Mutating a nanobody against Synechocystis cryptochrome DASH

The target is the photolyase/cryptochrome alpha/beta domain of cryptochrome DASH from Synechocystis sp.: PTVLVWFRNDLRLHDHEPLHRALKSGLAITAVYCYDPRQFAQTHQGFAKTGPWRSNFLQQSVQNLAESLQKVGNKLLVTTGLPEQVIPQIAKQINAKTIYYHREVTQEELDVERNLVKQLTILGIEAKGYWGSTL

The starting binder is a 123-residue nanobody: EVQLLESGGGEVQPGGSLRLSCAASGFTDGPYIDSWYRQAPGKQREWVSVIDSSGTISYAESVKGRFTISRDNAKNTLYLQMSSLRAEDTAVYYCVRMIQNSVSEVGPPPPYWGQGTLVTVKP

Computed backbone of the complex, before any changes:
């Protein structure tokens, strides 16, 4: 049995409540980040009309997270799509029991979470969202 | 030599309708997630609508109920049906294609962008 940690906007390992909770499960952890096209316009990074997508801060943060995970013997799977569709699909494919993630506060992110939880419920997979803020 | 070619832009009165098309050619992999973005003069580029490889659709709140995205996989063409157009919809509209569900430890391949097509809603 496996658990999944879905990294969203908090792309670091320290003070990461969902990761901490997943580690306490004692189960194998799959870490996933999903590039969501709906969020590309929310960075201050422009897209080139042609050529590669240029979001240096986001890409570097994802790379840093992947490197940090690799140093502790894990890896970050990176995918593209709508998280409320892709994350449950990955969870089903790996027979994950539980998905751990940070809860977000914007209405758009809450809508994504609601739709994701609906899909996980259909699949019989537990969703555990945590407030990641440290004030 | 992949290519995305938009068409269908133009001038329209407020309340009017336009249908944008985006013909894709040269793509040999997949599955794809396809989007429309737009950029108004002097503004940041914003996402408008997306259709993923399974047909799941999402819209930006500002266009919900007025715009309809669709895709004809046999013709390799993405569409955006725009209705009830408003002045704030004036922008260059871009067709964007990404490879969906590419699992990689180095990050996703870059998105592919069309050249854009101008939509002007007259005052």
């Amino acid at each position: 049995p496996t658990v999944l940690v879905w990294f969203r906007n908090d792309l670091r390992l320290h003070d990461h409540e969902p990761l901490h909770r997943a580690l306490k499960s004692g189960l194998a952890i799959t870490a996933v980040y999903c590039y969501d096209p709906r969020q590309f316009a929310q960075t201050h990074q422009g897209f080139a009309k042609t050529g590669p997508w240029r979001s240096n801060f986001l890409q570097q943060s994802v790379q840093n997270l992947a490197e940090s995970l690799q140093k502790v013997g894990n890896k970050l799977l990176v995918t593209t799509g709508l998280p409320e569709q892709v994350i449950p699909q990955i969870a089903k494919q790996i027979n994950a029991k539980t998905i751990y993630y940070h809860r977000e506060v914007t209405q758009e992110e809450l809508d994504v979470e609601r739709n994701l939880v609906k899909q996980l419920t259909i699949l019989g997979i537990e969703a555990k969202g945590y407030w990641g803020s440290t004030l | 030599e992949v290519q995305l070619l938009e068409s269908g832009g133009g001038e329209v009165q407020p309340g009017g309708s336009l249908r944008l098309s985006c013909a894709a050619s040269g793509f040999t992999d997949g599955p794809y997630i396809d989007s429309w973005y737009r950029q108004a003069p002097g503004k940041q580029r914003e996402w408008v609508s997306v259709i993923d490889s399974s047909g799941t659709i999402s819209y930006a709140e500002s266009v919900k109920g007025r715009f309809t995205i669709s895709r004809d996989n046999a013709k390799n063409t993405l569409y955006l049906q725009m209705s009830s157009l408003r002045a704030e919809d004036t922008a260059v509209y871009y067709c964007v294609r990404m490879i969906q569900n590419s699992v990689s430890e180095v990050g996703p391949p870059p998105p592919y962008w069309g050249q854009g097509t101008l939509v002007t809603v007259k005052p």

All structures and binding effects here are computed, not measured. Numbering is sequential along each chain and follows no antibody scheme.

The site centres on a target strand, Leu77 to Thr80, the loop that follows through Gly81 and Leu82, and another loop bearing Pro37, Arg38 and Phe40. The binder's CDR3 lies along the strand, its Asn101 and Ser104 making backbone hydrogen bonds to target Thr80 and Val78. CDR1 and CDR2 gather around target Leu82, framework aromatics meet the target's Pro37 loop, and the prolines late in CDR3 reach target Tyr35 and Trp53. Each candidate is made from the running best, initially this starting design.

The Asp52Leu mutant is predicted to bind far less avidly than the running best. In CDR2, Asp52 rests against target Leu82, so leucine might seem a natural partner, yet the mutant cannot be placed on the target with confidence. With no contacts to inspect, the cause stays uncertain.

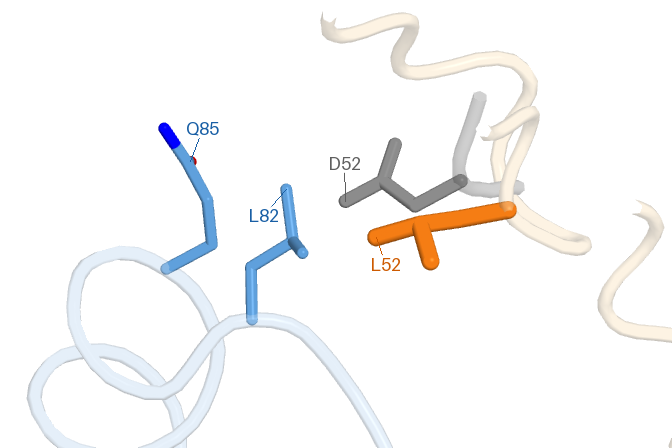
Asp52Leu beside target Leu82 and Gln85, with the old side chain gray, the new one orange and target residues blue. Here and below, any dashes link polar atoms that lie close in one sampled model; the text follows the consensus of the predictions, so the two can differ.

For Thr28Pro, predicted binding stays about level. Neither residue holds a steady contact from this CDR1 position, and small rearrangements elsewhere bring no net benefit, so the mutation is not kept.

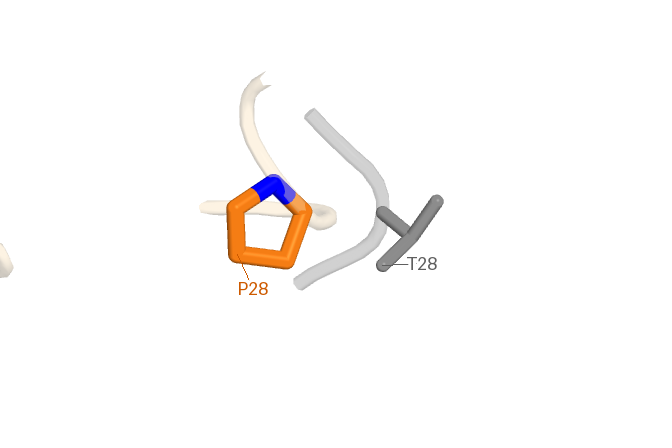
Thr28Pro, with no target residue near enough to draw.

Introducing Asn101Ser and Val103Phe into CDR3 lowers the predicted affinity. Ser101 keeps the backbone bond to target Thr80, and Phe103 reaches beyond target Leu77 to Thr79 and Ile90. But the binder shifts, and its Ile33, Met98 and Glu105 each lose some packing. The ring may cost more than it gains, though the serine could also be responsible.

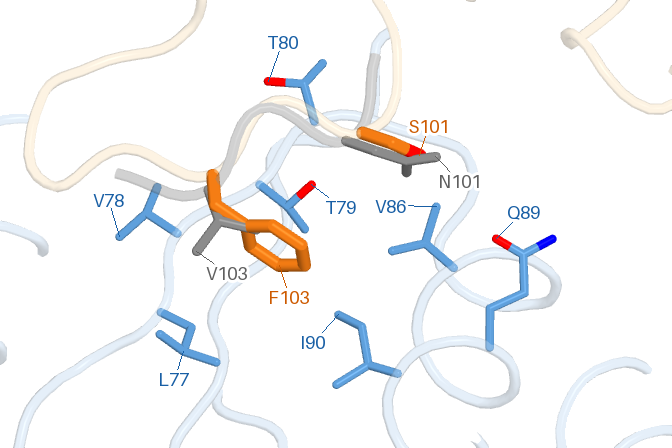
Val103Phe and Asn101Ser along target Leu77 to Thr80, with Ile90 nearby.

The Ile33Trp, Q100-position Gln100His and Pro111Tyr mutant is expected to bind less avidly than the running best. Trp33 covers the same target residues as isoleucine, and position 100 remains marginal. Where proline met only target Trp53, Tyr111 adds packing against target Phe40, Ala41, His44 and Arg54, plus hydrogen bonds. Meanwhile the binder moves, and its Asp52 and Thr56 leave target Leu82, suggesting that one patch gains at another's expense.

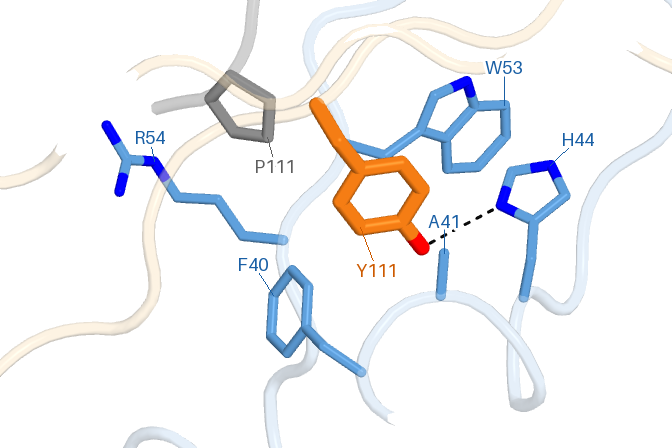
Pro111Tyr among target Phe40, Ala41, His44, Trp53 and Arg54.

With Val103Glu, computed binding is essentially unchanged. Glutamate leans on target Leu77 as valine does, presumably using its methylenes while the charge stays solvated. The starting design remains the running best.

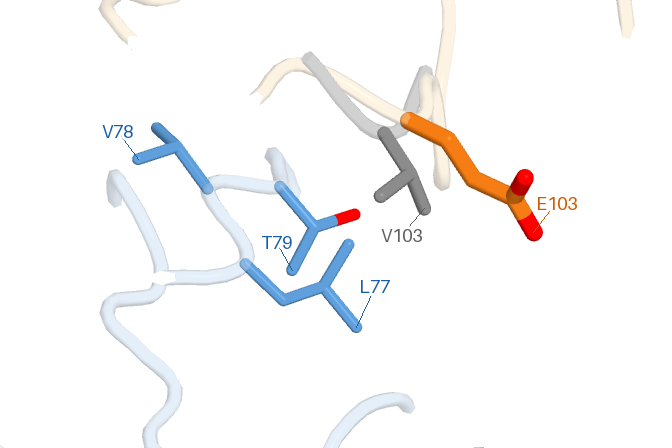
Val103Glu next to target Leu77, Val78 and Thr79.

Introducing Thr56Val into CDR2 raises the predicted affinity. Both residues contact target Leu82 and Gln85, and they have nearly the same shape. Replacing a hydroxyl with a methyl probably suits the neighbouring leucine without demanding extra room. This candidate becomes the running best.

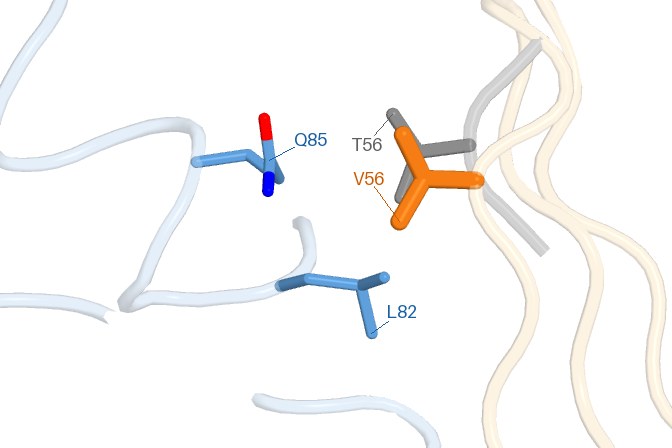
Thr56Val against target Leu82 and Gln85.

The Ile33Met, Ser104Met and Pro108Thr mutant is predicted to bind more weakly than the running best. Met33 trades target Leu82 for Thr80, Met104 touches target Leu77 but gives up the backbone bond to Val78, and Thr108 stays on target Tyr35. The binder also shifts. Two flexible methionines may be costly to order, but no single mutation can be blamed.

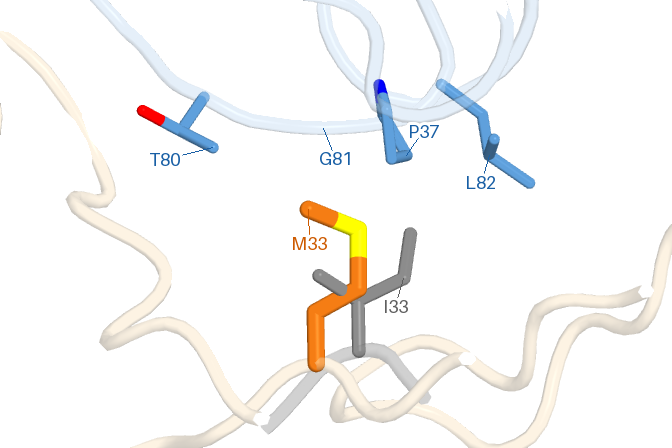
Ile33Met near target Pro37, Thr80, Gly81 and Leu82.

For Asp52Trp, Ser102Pro and Val103Met together, predicted binding falls steeply. The old residues touch target Leu82 and the strand, whereas the mutant has no reliable placement. A larger residue at binder position 52 is again suspect, although proline could also distort the stretch of CDR3 that follows the strand.

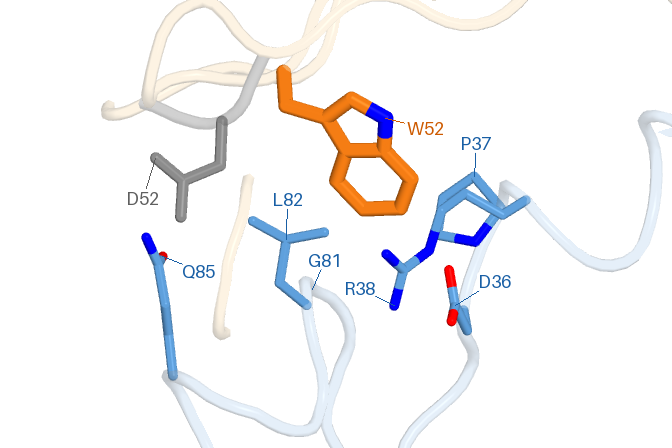
Asp52Trp with target Pro37, Arg38, Leu82 and Gln85 nearby.

Introducing Pro108Ser and Pro111Leu leaves the modelled affinity about where it was. Ser108 keeps target Tyr35 and adds hydrogen bonds to target Arg54. Leu111 keeps target Phe40 and bonds to the backbone of target Trp53, perhaps helped by the amide hydrogen that proline lacks. These gains may be offset as the binder shifts and its Ile33 leaves target Gly81 and Leu82. Neither mutation is kept.

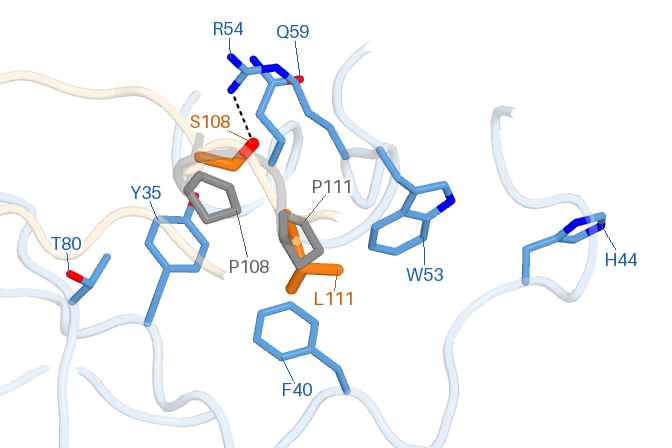
Pro108Ser and Pro111Leu near target Tyr35, Phe40, Trp53 and Arg54.

The Ser102Met, Val106Leu and Pro111Tyr mutant is expected to bind less avidly than the running best. All three side chains find more to touch: Met102 reaches target Leu77, Thr79 and Ile90, Leu106 a patch around target Leu76, and Tyr111 target His44 and Trp53. However, the binder moves, Ser104 loses its bond to target Val78, and Pro108 leaves target Tyr35. The added bulk seems to unseat CDR3.

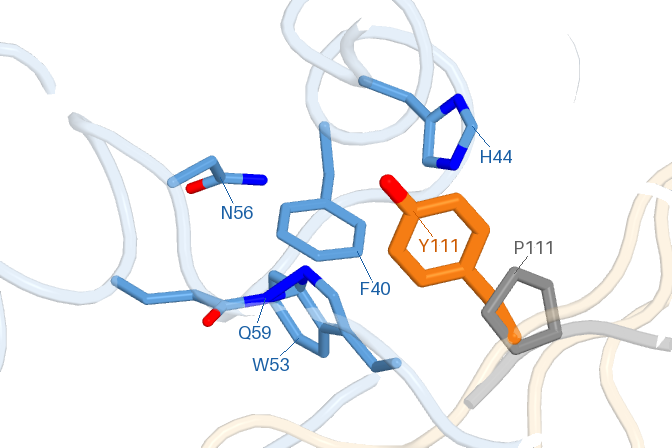
Pro111Tyr beside target Phe40, His44 and Trp53.

With Val103Leu, predicted binding moves in neither direction. Leucine extends the contact with target Leu77 to Val32 and Ile90, while binder Val50 loses target Leu82. Covering more of this hydrophobic patch is apparently not enough by itself, and the running best stands.

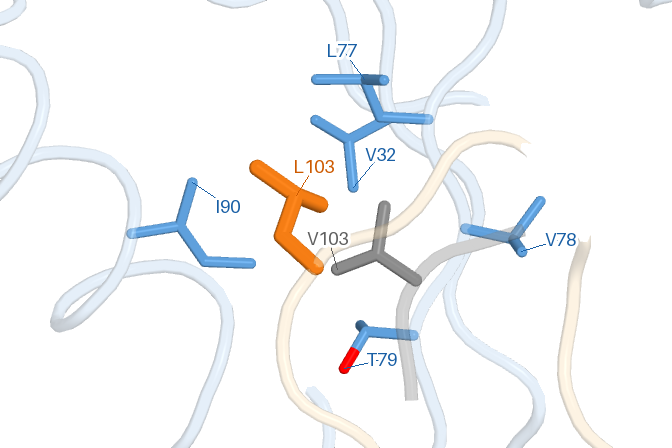
Val103Leu near target Val32, Leu77 and Ile90, with the old binder superposed on the new pose.

Introducing Ser104Val roughly preserves the predicted affinity. The backbone bond to target Val78 gives way to packing against target Leu77, and framework Arg45 picks up contacts. That bond therefore looks replaceable, but the exchange earns nothing and serine stays.

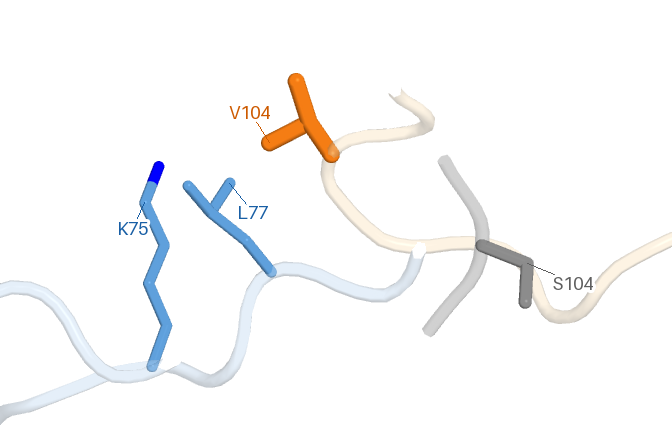
Ser104Val near target Lys75 and Leu77, with the old binder superposed on the new pose.

The Ser102Ala and Glu105Phe mutant is predicted to bind less avidly than the running best. Both positions only graze the target strand before and after, so local contacts do not explain the drop. Farther off, binder Val50 loses target Leu82 and binder Met98 loses target Phe40.

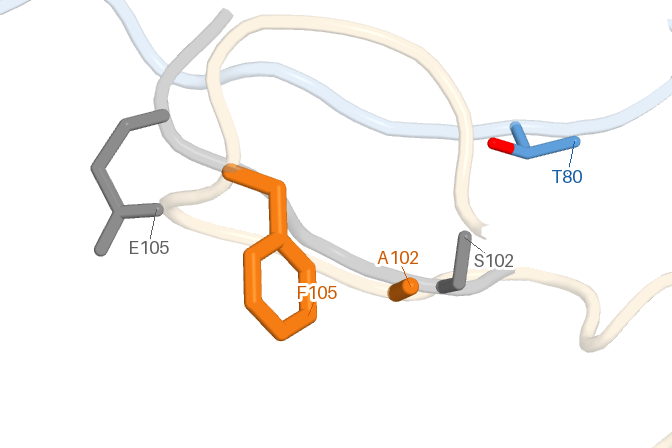
Ser102Ala and Glu105Phe with target Thr80.

For Ile99Lys, Asn101Val and Val103Leu together, predicted binding goes up. Lys99, like isoleucine, only brushes target Thr80. Val101 keeps the backbone pairing with that threonine and adds packing and a backbone hydrogen bond to target Thr79. Leu103 spans target Leu77 and Ile90 and bonds to the backbone of target Val78 as the binder resettles. Beta-branched valine favors an extended backbone, which may help CDR3 lie along the strand. All three mutations enter the running best.

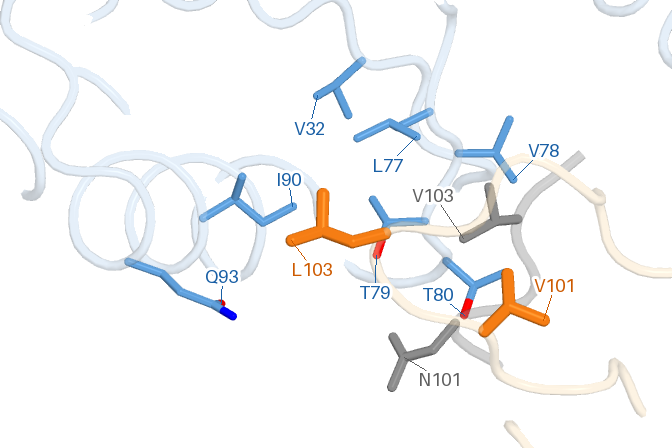
Val103Leu and Asn101Val along target Leu77 to Thr80 and Ile90, with the old binder superposed on the new pose.

Introducing the reversions Val101Asn and Leu103Val lowers the predicted affinity. Position 101 falls back to its bond with target Thr80, and position 103 loses target Ile90 and the Val78 bond. Lys99 is still present, so it does not sustain the gain alone. Since Val103Leu was neutral earlier, Val101 is the likelier contributor, perhaps in concert with Leu103. Both are retained.

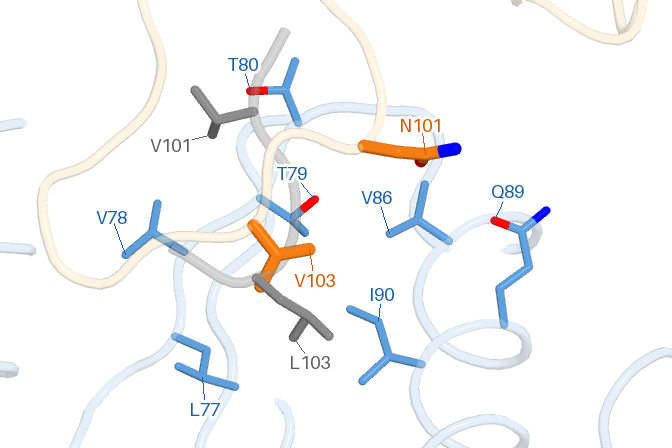
Leu103Val and Val101Asn beside target Leu77 to Thr80 and Ile90.

The Gln100Trp, Glu105Ala and Tyr112Gln mutant is expected to bind much as the running best does. Positions 100 and 112 hardly engage the target in either form. Ala105 forfeits a salt bridge to target Lys75, so that pair may be worth little, or new framework contacts may compensate. None of these is carried forward.

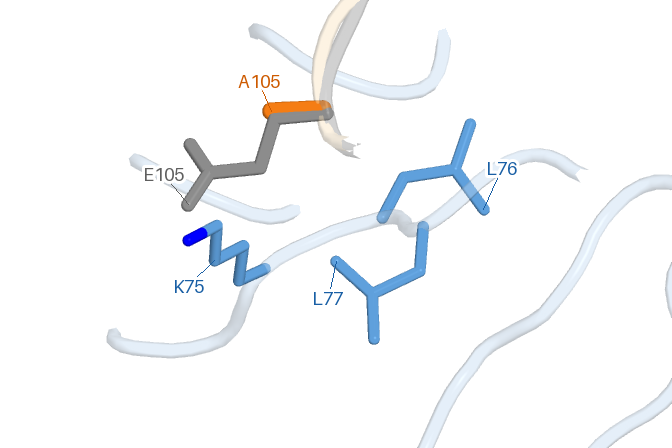
Glu105Ala near target Lys75, Leu76 and Leu77.

With Leu103Ile, computed binding holds steady. Isoleucine keeps target Leu77 and Ile90 and adds Val32 and Thr79, but binder positions 103 and 101 lose their backbone pairing with the strand. Packing and hydrogen bonding plausibly cancel, and leucine stays.

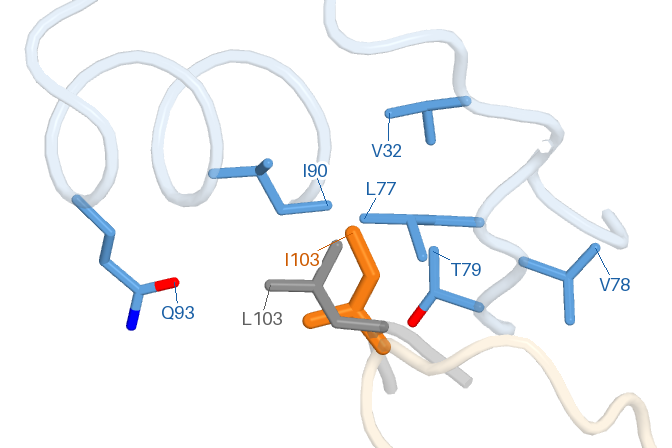
Leu103Ile among target Val32, Leu77, Thr79 and Ile90.

Introducing Ser58Arg and Gly107Pro raises the predicted affinity. In CDR2, serine scarcely reaches target Leu82, whereas arginine lies against it and forms a salt bridge with target Glu84, despite the like charge of target Arg38 nearby. In CDR3, Pro107 meets target Gln59 where glycine made little contact, and may also stiffen the loop. The binder shifts, bringing its Val56 onto target Leu82. Either mutation could supply the gain, and both join the running best.

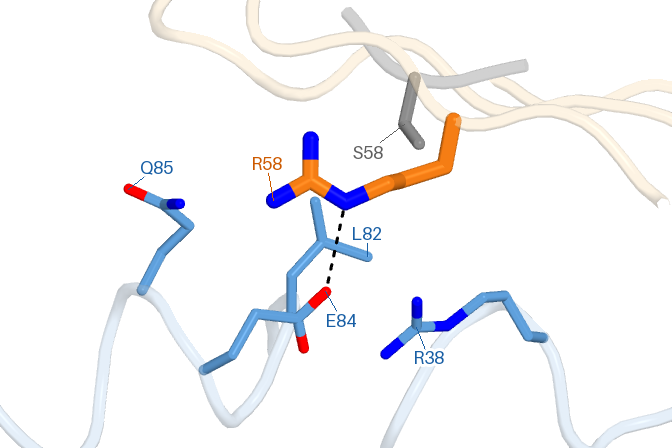
Ser58Arg among target Arg38, Leu82, Glu84 and Gln85.

The Asp52Val and Ser102Ala mutant is predicted to bind about as avidly as the running best. Val52 closes on target Leu82, which aspartate now only skims, but binder Val56 loses that same contact. Ala102 remains peripheral. Position 52 thus need not be acidic here; valine may fit because it is compact, or because the surrounding binder has changed. Neither mutation is kept.

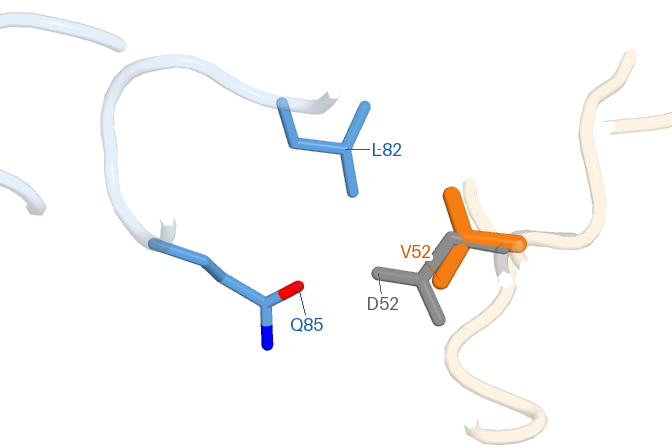
Asp52Val beside target Leu82 and Gln85.

The best design overall carries Thr56Val, Ser58Arg, Ile99Lys, Asn101Val, Val103Leu and Gly107Pro. It is predicted to bind far better than the start, with a confidently modelled interface. Its sequence is: EVQLLESGGGEVQPGGSLRLSCAASGFTDGPYIDSWYRQAPGKQREWVSVIDSSGVIRYAESVKGRFTISRDNAKNTLYLQMSSLRAEDTAVYYCVRMKQVSLSEVPPPPPYWGQGTLVTVKP

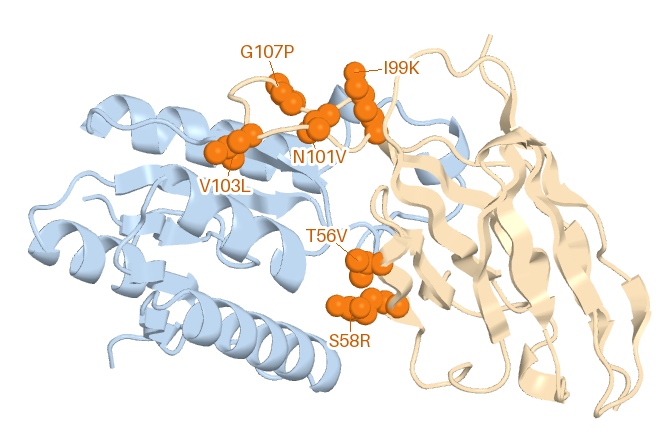
The final complex, with the target pale blue, the binder pale orange and side chains that differ from the start as orange spheres.

The predictions favor a binder that lays CDR3 along the target strand from Leu77 to Thr80, using backbone hydrogen bonds and modest aliphatic side chains. Valine at binder position 101 with leucine at 103 serves well, although 103 tolerates several residues. In CDR2 they favor valine at 56 against target Leu82, the only gain traced to a single mutation. They also favor arginine at 58, reaching target Glu84, together with proline at 107 in CDR3. The binder's unchanged Ile33, Tyr37, Trp47, Val50, Met98 and Trp113 hold the target's Pro37 loop, while its prolines at 108, 110 and 111 cover target Tyr35, Phe40 and Trp53.

The predictions argue most strongly against leucine at binder position 52, and probably tryptophan too. More tentatively, because these were tried only in combinations, they disfavor aromatics at 33, 103, 105 and 111 and methionines at 33, 102 and 104. On this surface a bigger side chain often wins local contacts while displacing others, so it is worth having only if the rest of the binder stays well seated.